A tryptophan on one of its helices is the most distinctive residue of this site on a DUF4166 domain-containing protein from Actinomycetes. Around it lie arginine side chains, β-strands and long loops. The designed partner is a minibinder of 93 residues.

Target sequence: MADRKVIFAEGWDRACSLYALLREGGTIPEPEAGPSTVRLEQGERVLVETELGFGRHIGRNVTAPVRPQRKHGIGMLGIGPTVIIRALHNRRVRANNRRWARWAEEQATPRWQHLGIARTIMTDRRLLCDHNGWVIFGYPGVVELRPALQSWQFELHFTDTAPVRLVGAFGPWCSVALASLLYGPQGLTLPGFEVFANATGGSFPKPPPLPK

Starting binder sequence: MKLKVEDSPDHLTLDVEIPREKYEQRIVKILDIDKEEGTLTLNIQEYNKYALLFLKILAIIGAEGFYSLIQELKEKHGMSAEEIFEELLKEVE

Here is the predicted structure of the unmutated complex.
């Protein structure tokens, strides 16, 4: 029976080992192949399959009441398309709508949101996350990797889609692998990986709290 | 761009198919009017241009005004919900 602390200890240990291997000029080991549920490109190699907490830097959906209003002068309006819109407003109604719109814009402001657990497949070409369907993050679209190893997570930032955050026992391992895949050998000199260069063995950060 | 509009007794929904450039093609719900609850939900999670259009409309005439406009266009001008949303989304182009 594996407990959470044992699983996280293994993930940290494997990240340390990968870091050391890549620092010595090695390559990312392929795991033993199992059947893949995703279509791979020719020559594409699976590097790890794991489950990670899946987050996006996105806004929230907003709601507003639409209460049925069957007879507000609709039959008295002209047929022209713009006349109908104009007739529906007065100053108080417009003020309330603008207040709601400002509130809605605040809700739409992107924030980190935990969306659940995703089966995550990392290949030598892309990251695939299954959260109610596969979402694919190709490495050429990444503008920045932001590891946070003490929090067991990393972020990927893109030019034209919302950032993704992944957290879990293999978060550190994936961070090391991604640093090498995205930046080559110099990726391992990025801030945050010093914890592996100074490792004294056996010590690792507390696992993150379980998401609600 | 492909639209999916459903206009049932319980719901009026607008979905949009997202191009596969960064993702596999996905259908994303943009707007859902629950006629039983009397609520409009707008999906603005990624600030897509379609949801922003509707946010601008709602800032002017409100959700009640928007729903009333849709009903008037259906009843007085004979437009289907799909035709209405097709016309509205031309403004995004």
């Amino acid at each position: 029976m594996a407990d959470r602390k044992v699983i996280f200890a293994e993930g940290w240990d494997r990240a340390c080992s990968l870091y050391a291997l890549l620092r010595e000029g090695g390559t990312i080991p392929e795991p033993e192949a199992g059947p893949s549920t995703v279509r791979l490109e020719q020559g594409e190699r699976v590097l790890v399959e794991t489950e990670l907490g899946f987050g996006r830097h996105i806004g929230r959906n907003v709601t507003a009441p639409v209460r049925p209003q069957r007879k507000h002068g609709i039959g008295m309006l002209g047929i022209g398309p713009t006349v109908i819109i104009r007739a529906l407003h007065n100053r108080r109604v417009r003020a309330n709508n603008r207040r709601w719109a400002r509130w809605a814009e605040e809700q739409a402001t992107p924030r980190w949101q935990h969306l659940g657990i995703a089966r995550t497949i990392m290949t030598d070409r892309r990251l695939l996350c299954d959260h109610n369907g596969w979402v694919i993050f190709g490495y050429p679209g990444v503008v920045e990797l932001r590891p946070a190893l003490q929090s067991w997570q990393f972020e990927l930032h893109f030019t034209d889609t919302a950032p993704v955050r992944l957290v879990g026992a293999f978060g550190p391992w994936c961070s090391v692998a991604l640093a090498s895949l995205l930046y080559g050998p110099q990726g391992l000199t990025l801030p945050g990986f010093e914890v592996f260069a100074n490792a004294t063995g056996g010590s690792f950060p507390k696992p993150p709290p379980l998401p609600k | 761009m492909k639209l999916k509009v459903e206009d049932s007794p319980d719901h009026l929904t607008l979905d949009v198919e997202i191009p596969r450039e960064k993702y596999e093609q996905r259908i994303v719900k943009i707007l859902d009017i629950d006629k039983e609850e009397g609520t409009l939900t707008l999906n603005i999670q990624e600030y897509n241009k379609y949801a922003l259009l509707f946010l601008k409309i709602l800032a002017i005439i409100g959700a009640e005004g928007f729903y009333s406009l849709i009903q008037e266009l259906k009843e007085k001008h004979g437009m289907s919900a799909e035709e209405i949303f097709e016309e509205l989304l031309k403004e995004v182009e």

The tryptophan is target W100, and binder L55 and L58 initially rest against it. Nearby, binder G38, L40 and L42 form backbone hydrogen bonds with target V66, A64 and V62, respectively. All structures and outcomes here are predictions from a structural model, plausible but unverified by measurement. Each step makes substitutions in the incumbent, the best binder so far, and compares the variant with it.

## Step 1: Positions 41, 59 and 61

The first variant is T41→A + A59→L + I61→M. Binder T41 lies on the pairing strand against target T63. In the first helix, A59 grazes target N97, R98 and A101, and I61 grazes N97.

In the model, this variant behaves as a compromised binder. It has no reliable placement on the target, so its new contacts are unknown. Lost packing at 41 or crowding at 59 could be responsible.

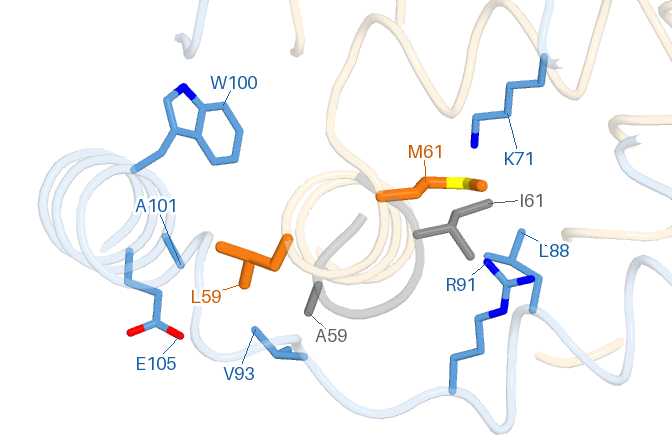
A59→L and I61→M near target W100, A101 and E105, with old side chains gray, new ones orange and target residues blue. These views use one predicted model apiece and draw its polar contacts as dashes; the discussion ignores those that don't recur across predictions.

## Step 2: Positions 63, 64 and 67

A63→M + E64→H + Y67→F alters the second helix. Binder A63 contacts target A64, E64 contacts V66 and R67, and Y67 contacts V66.

The variant is predicted to bind far less strongly than the incumbent, and its position becomes uncertain. Methionine may be too large for the space beside the target strand, although any of the three substitutions could contribute.

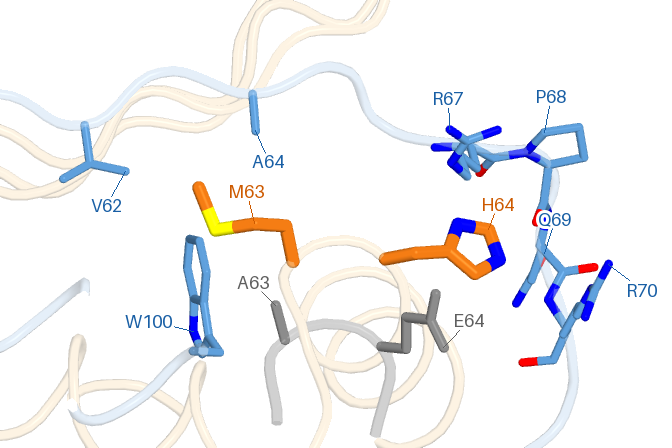
E64→H and A63→M with target A64, R67 and W100.

## Step 3: Positions 40, 55 and 59

Next comes L40→P + L55→P + A59→L. Binder L40 pairs with the backbone of target A64 and leans on V66, L55 rests on W100, and A59 lightly meets the same target helix.

These substitutions seem, in the prediction, to hurt binding severely, and no dependable complex emerges. Proline lacks an amide hydrogen, so it probably disrupts both the strand pairing at 40 and the helix at 55.

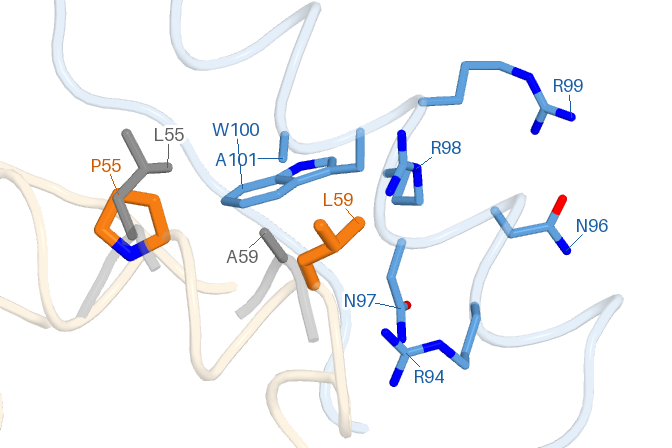
A59→L and L55→P, laid onto the incumbent's pose, with target N97, R98 and W100.

## Step 4: Positions 43, 55 and 72

In N43→E + L55→R + E72→P, every original residue meets the target. Binder N43 lies against target N61, L55 against W100, and E72 just reaches I74.

If these substitutions are introduced, binding is expected to weaken greatly. The model cannot place the variant with confidence. Arginine brings charge to a nonpolar contact and proline may distort the second helix, so there is more than one plausible cause.

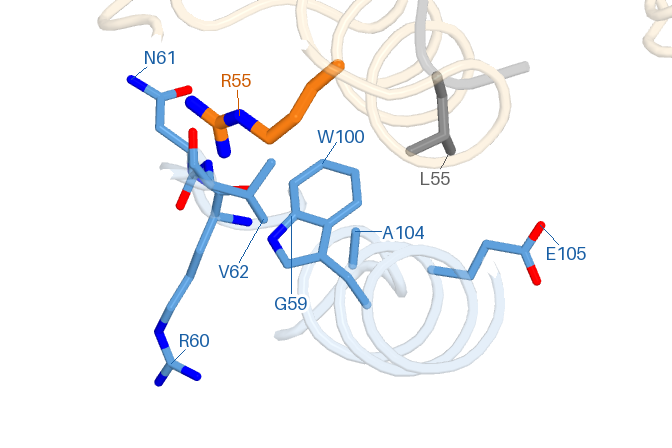
L55→R, laid onto the incumbent's pose, with target V62, W100 and E105.

## Step 5: Positions 46, 60 and 64

This step tests E46→A + I60→E + E64→M. Binder E46 forms a salt bridge with target R56, the backbone of I60 hydrogen-bonds to N97, and E64 lies against V66 and R67.

Put simply, the modelled binder holds the target less tightly, and its arrangement is unresolved. Alanine cannot keep the salt bridge to R56, which is a reasonable suspect, but that loss is not tested alone.

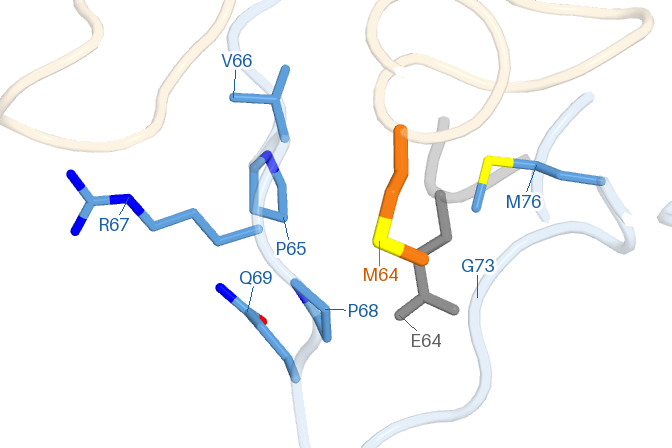
E64→M with target V66, R67 and Q69.

## Step 6: Positions 22 and 24

K22→R + E24→F changes a binder loop. K22 brushes target I136 and G141, while E24 sits against I136.

The variant shows poorer predicted binding and no trustworthy docked position. Both replacements are bulkier, and phenylalanine also removes a carboxylate, so the loop may no longer fit against the target strand.

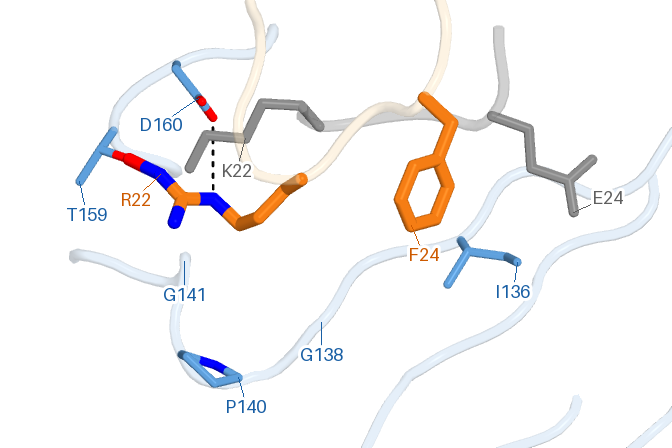
K22→R and E24→F with target I136, G141 and D160.

## Step 7: Positions 22 and 67

K22→M + Y67→R combines loop and helix substitutions. Binder K22 has only glancing contact with target I136 and G141, whereas Y67 covers V66.

This variant is modelled as a severely compromised binder, without a well-defined complex. Arginine is probably a poor partner for nonpolar V66 and may be repelled by target R67. The part played by methionine is unknown.

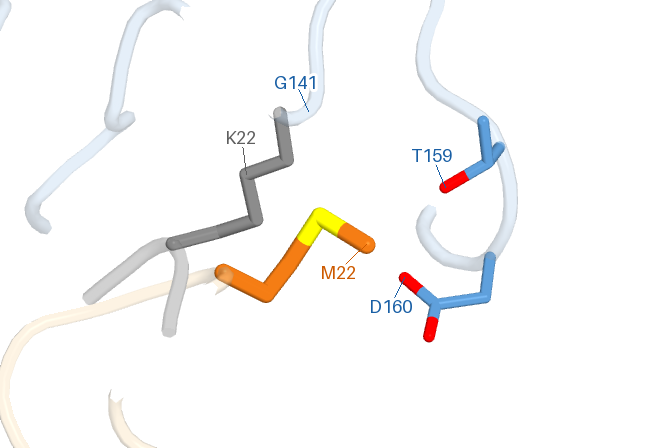
K22→M with target G141, T159 and D160.

## Step 8: Positions 23 and 77

Y23→K + H77→D acts at the margins of the interface. Binder Y23, in the loop, skims target T161, and H77, in the second helix, skims I79.

The variant is predicted to bind about as strongly as the incumbent, which is retained. K23 finds no lasting partner, and D77 still only skims I79. Elsewhere, binder E46 gains hydrogen bonds to target T161 and the backbone of A162, and binder L73 meets target I84. The substituted side chains apparently contribute little in this pose.

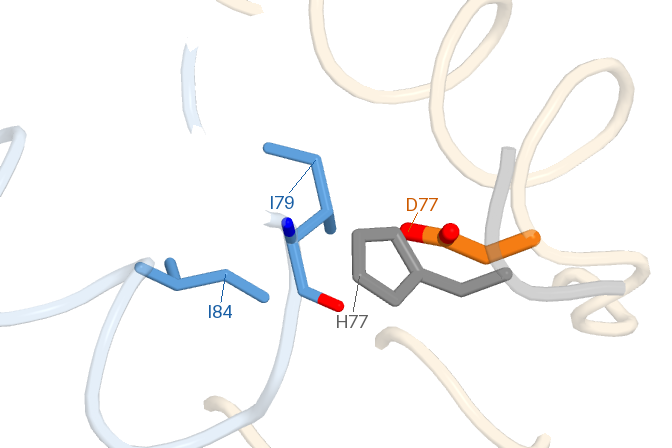
H77→D with target I79 and I84.

## Step 9: Positions 60 and 64

The substitutions are I60→E + E64→Q. Binder I60, in the first helix, hydrogen-bonds to target N97 through its backbone, and E64 contacts V66 and R67.

The pair seems to help predicted binding, and the variant becomes the incumbent. E60 forms salt bridges with target R94 and R98, while Q64 lies along R67 and hydrogen-bonds to its backbone. The pose shifts, bringing binder Y23 onto target G138, I44 onto A104, and E46 into a hydrogen bond with the backbone of A162.

Glutamate suits an arginine-rich surface, and glutamine can donate a hydrogen bond where glutamate cannot. Either may account for the gain. Since I60→E also appears in step 5, the loss there probably involves its companions.

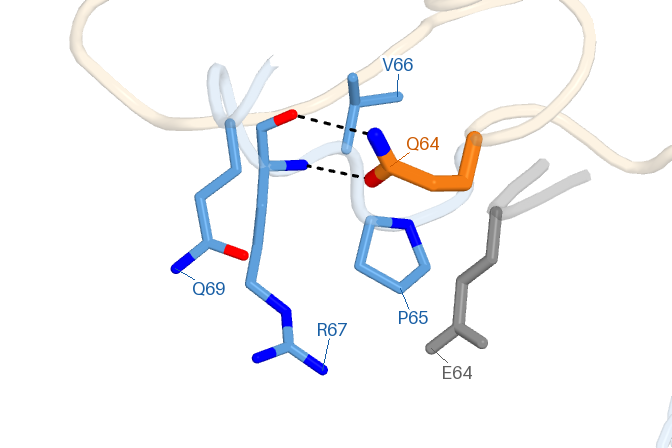
E64→Q with target V66, R67 and Q69.

## Step 10: Positions 22 and 44

K22→V + I44→P is made in the new incumbent. Binder K22 now has no persistent target contact, while I44, just past the pairing strand, nestles among target V62, A104 and A108.

With these substitutions, binding is expected to weaken sharply, and no convincing pose remains. Proline at 44 would shrink a hydrophobic contact and constrain the backbone, making it the likelier cause.

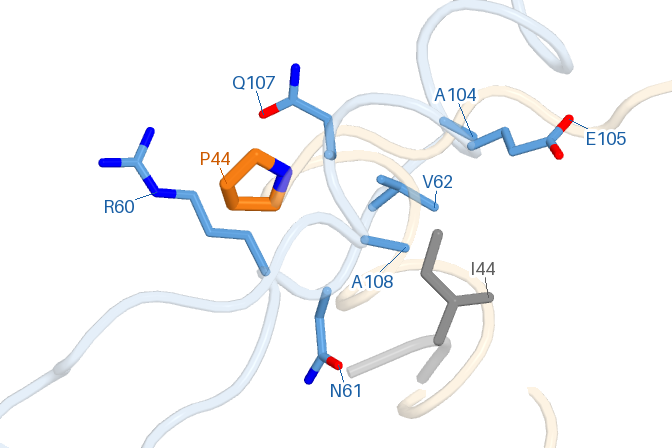
I44→P, laid onto the incumbent's pose, with target V62, A104 and A108.

## Step 11: Positions 22, 52 and 88

K22→V + L52→A + L88→F changes the loop and the first and third helices. None of the three original binder residues touches the target consistently.

Put simply, the binder is predicted to stick more tightly, and all three substitutions are carried forward. V22 settles against target P140 and G141, F88 reaches target I84, and A52 has no stable contact. Binder E21 gains a backbone hydrogen bond to target D160 and Y67 meets R67, although E60 loses its salt bridge to R98.

The added nonpolar packing plausibly helps, but the credit cannot be divided. Valine's acceptance here also points to I44→P as the difficulty in step 10.

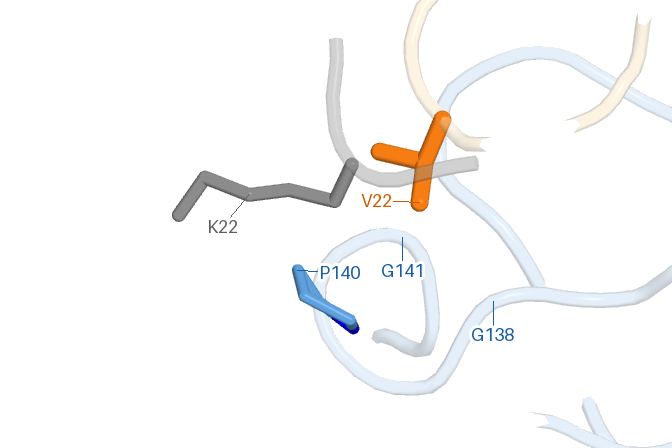
K22→V with target G138, P140 and G141.

## Step 12: Positions 46 and 72

E46→D + E72→R replaces two glutamates. Binder E46 forms a salt bridge with target R56, hydrogen-bonds to T161 and the backbone of A162, and rests on A162. E72 scarcely reaches target G73.

The variant shows much poorer computed binding and cannot be positioned reliably. Aspartate keeps the charge but is one methylene shorter, so it may fall short of this network. The charge reversal at 72 could also matter.

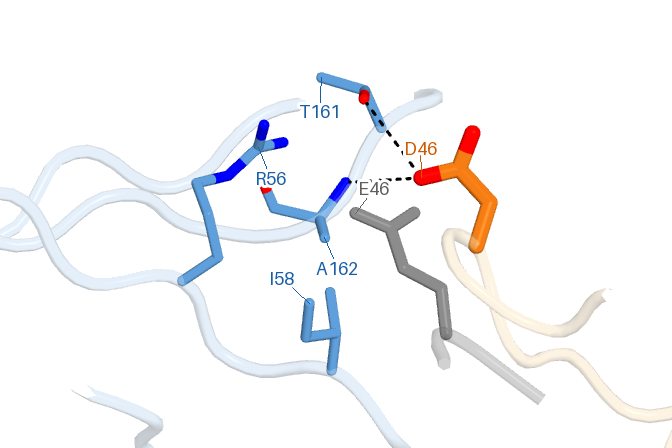
E46→D with target R56, T161 and A162.

## Step 13: Position 38

G38→F is tested alone. Binder G38 lies in the pairing strand, with its backbone hydrogen-bonded to that of target V66.

The variant behaves in the model as a badly compromised binder, with no settled pose. This loss belongs to one substitution. The ring may obstruct the approach of the strands, or the backbone may need a conformation that glycine adopts more easily.

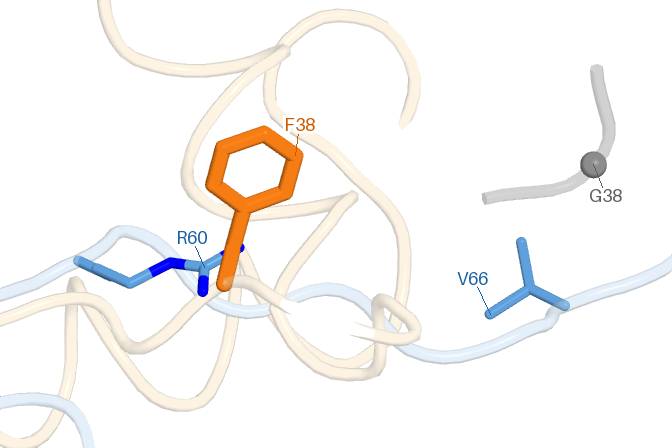
G38→F, laid onto the incumbent's pose, with target R60 and V66.

## Step 14: Positions 21, 42 and 59

The next variant is E21→D + L42→F + A59→W. Binder E21 hydrogen-bonds through its backbone to target D160, despite their like charges. L42 pairs with the backbone of V62, and A59 grazes N97, R98 and A101.

Predicted binding is far weaker than the incumbent's, and the geometry is uncertain. The aromatic rings may crowd the interface. Every enlargement of A59 so far accompanies a loss, though always alongside other substitutions.

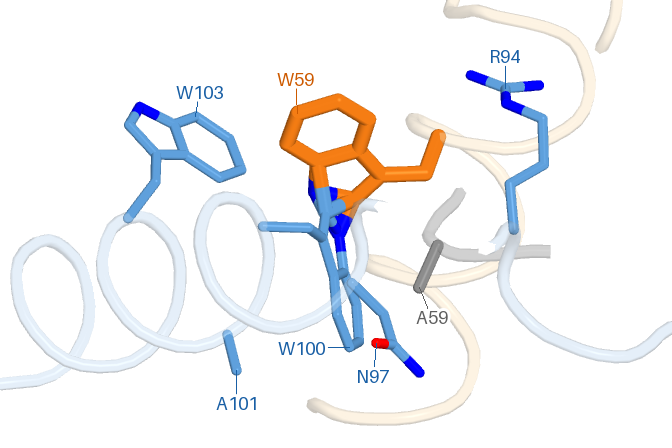
A59→W with target N97, W100 and A101.

## Step 15: Position 73

L73→M is a conservative substitution in the second helix. Binder L73 has no sustained contact with the target in the incumbent.

It seems to help binding in the model and is carried forward. M73 also lacks a sustained contact, but binder V22 now touches target T161, and E60 regains its salt bridge with R98. The effect may be indirect, as the contacts at 73 do not explain it.

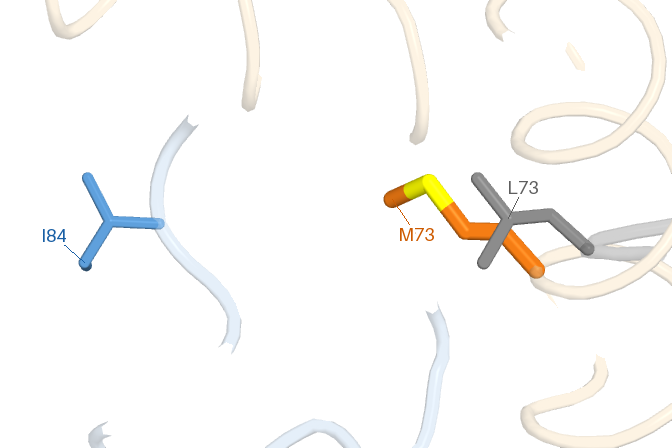
L73→M with target I84.

## Step 16: Position 55

L55→Y places an aromatic ring in the first helix. In the incumbent, binder L55 lies against target E105.

If tyrosine is introduced, binding is expected to weaken greatly. Y55 does hydrogen-bond to the backbone of target A101, and binder Y23 meets T161. However, binder R20 loses contact with target D160, I44 leaves Q107, and binder E24 approaches the like charge of target E41. The larger side chain probably displaces the binder at a cost that the new hydrogen bond cannot repay.

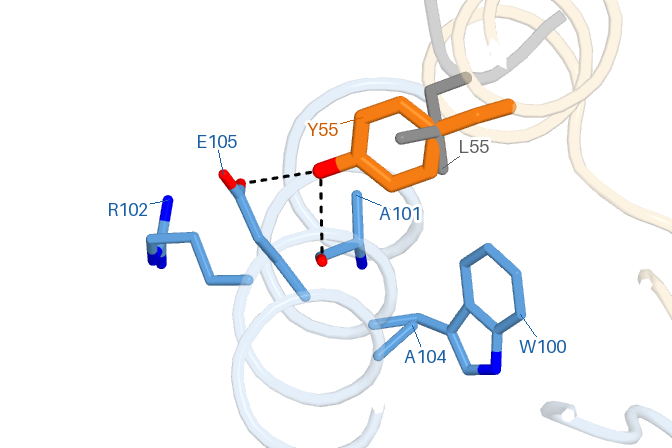
L55→Y with target W100, A101 and E105.

## The resulting design

The best design is the incumbent from step 15, carrying K22→V + L52→A + I60→E + E64→Q + L73→M + L88→F. It is predicted to bind far better than the starting binder, with a confidently modelled interface.

Final binder sequence: MKLKVEDSPDHLTLDVEIPREVYEQRIVKILDIDKEEGTLTLNIQEYNKYAALFLKILAEIGAQGFYSLIQEMKEKHGMSAEEIFEEFLKEVE

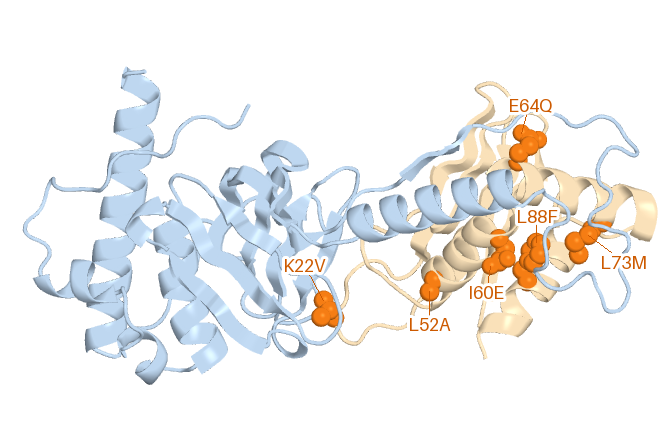
The final complex, with the target pale blue, the binder pale orange and side chains that differ from the start shown as orange spheres.

## What this target wants

The predictions favor backbone pairing of binder G38, L40 and L42 with target V66, A64 and V62, with glycine kept at 38. Beyond that strand, they favor hydrophobic isoleucine at 44 against target V62 and A108, and a full-length glutamate at 46 to reach R56, T161 and A162.

Along the target's tryptophan-bearing helix, the preferred binder has leucines at 55 and 58, a small residue at 59 and glutamate at 60 facing R98. Binder Q64 supplies a hydrogen bond to the backbone of target R67, while Y67 covers V66. In the binder loop, compact, nonpolar V22 fits against target F137, G141 and F158, and E24 engages R56, I136 and T161. Methionine is favored at 73, for unclear reasons.

The clearest things to avoid are phenylalanine at 38 and tyrosine at 55, each tested alone. Combined substitutions also argue, less directly, against proline in the contacting strand, loop or helices, extra bulk at 59 or 63, arginine at 55 or 67, and a shorter side chain at 46.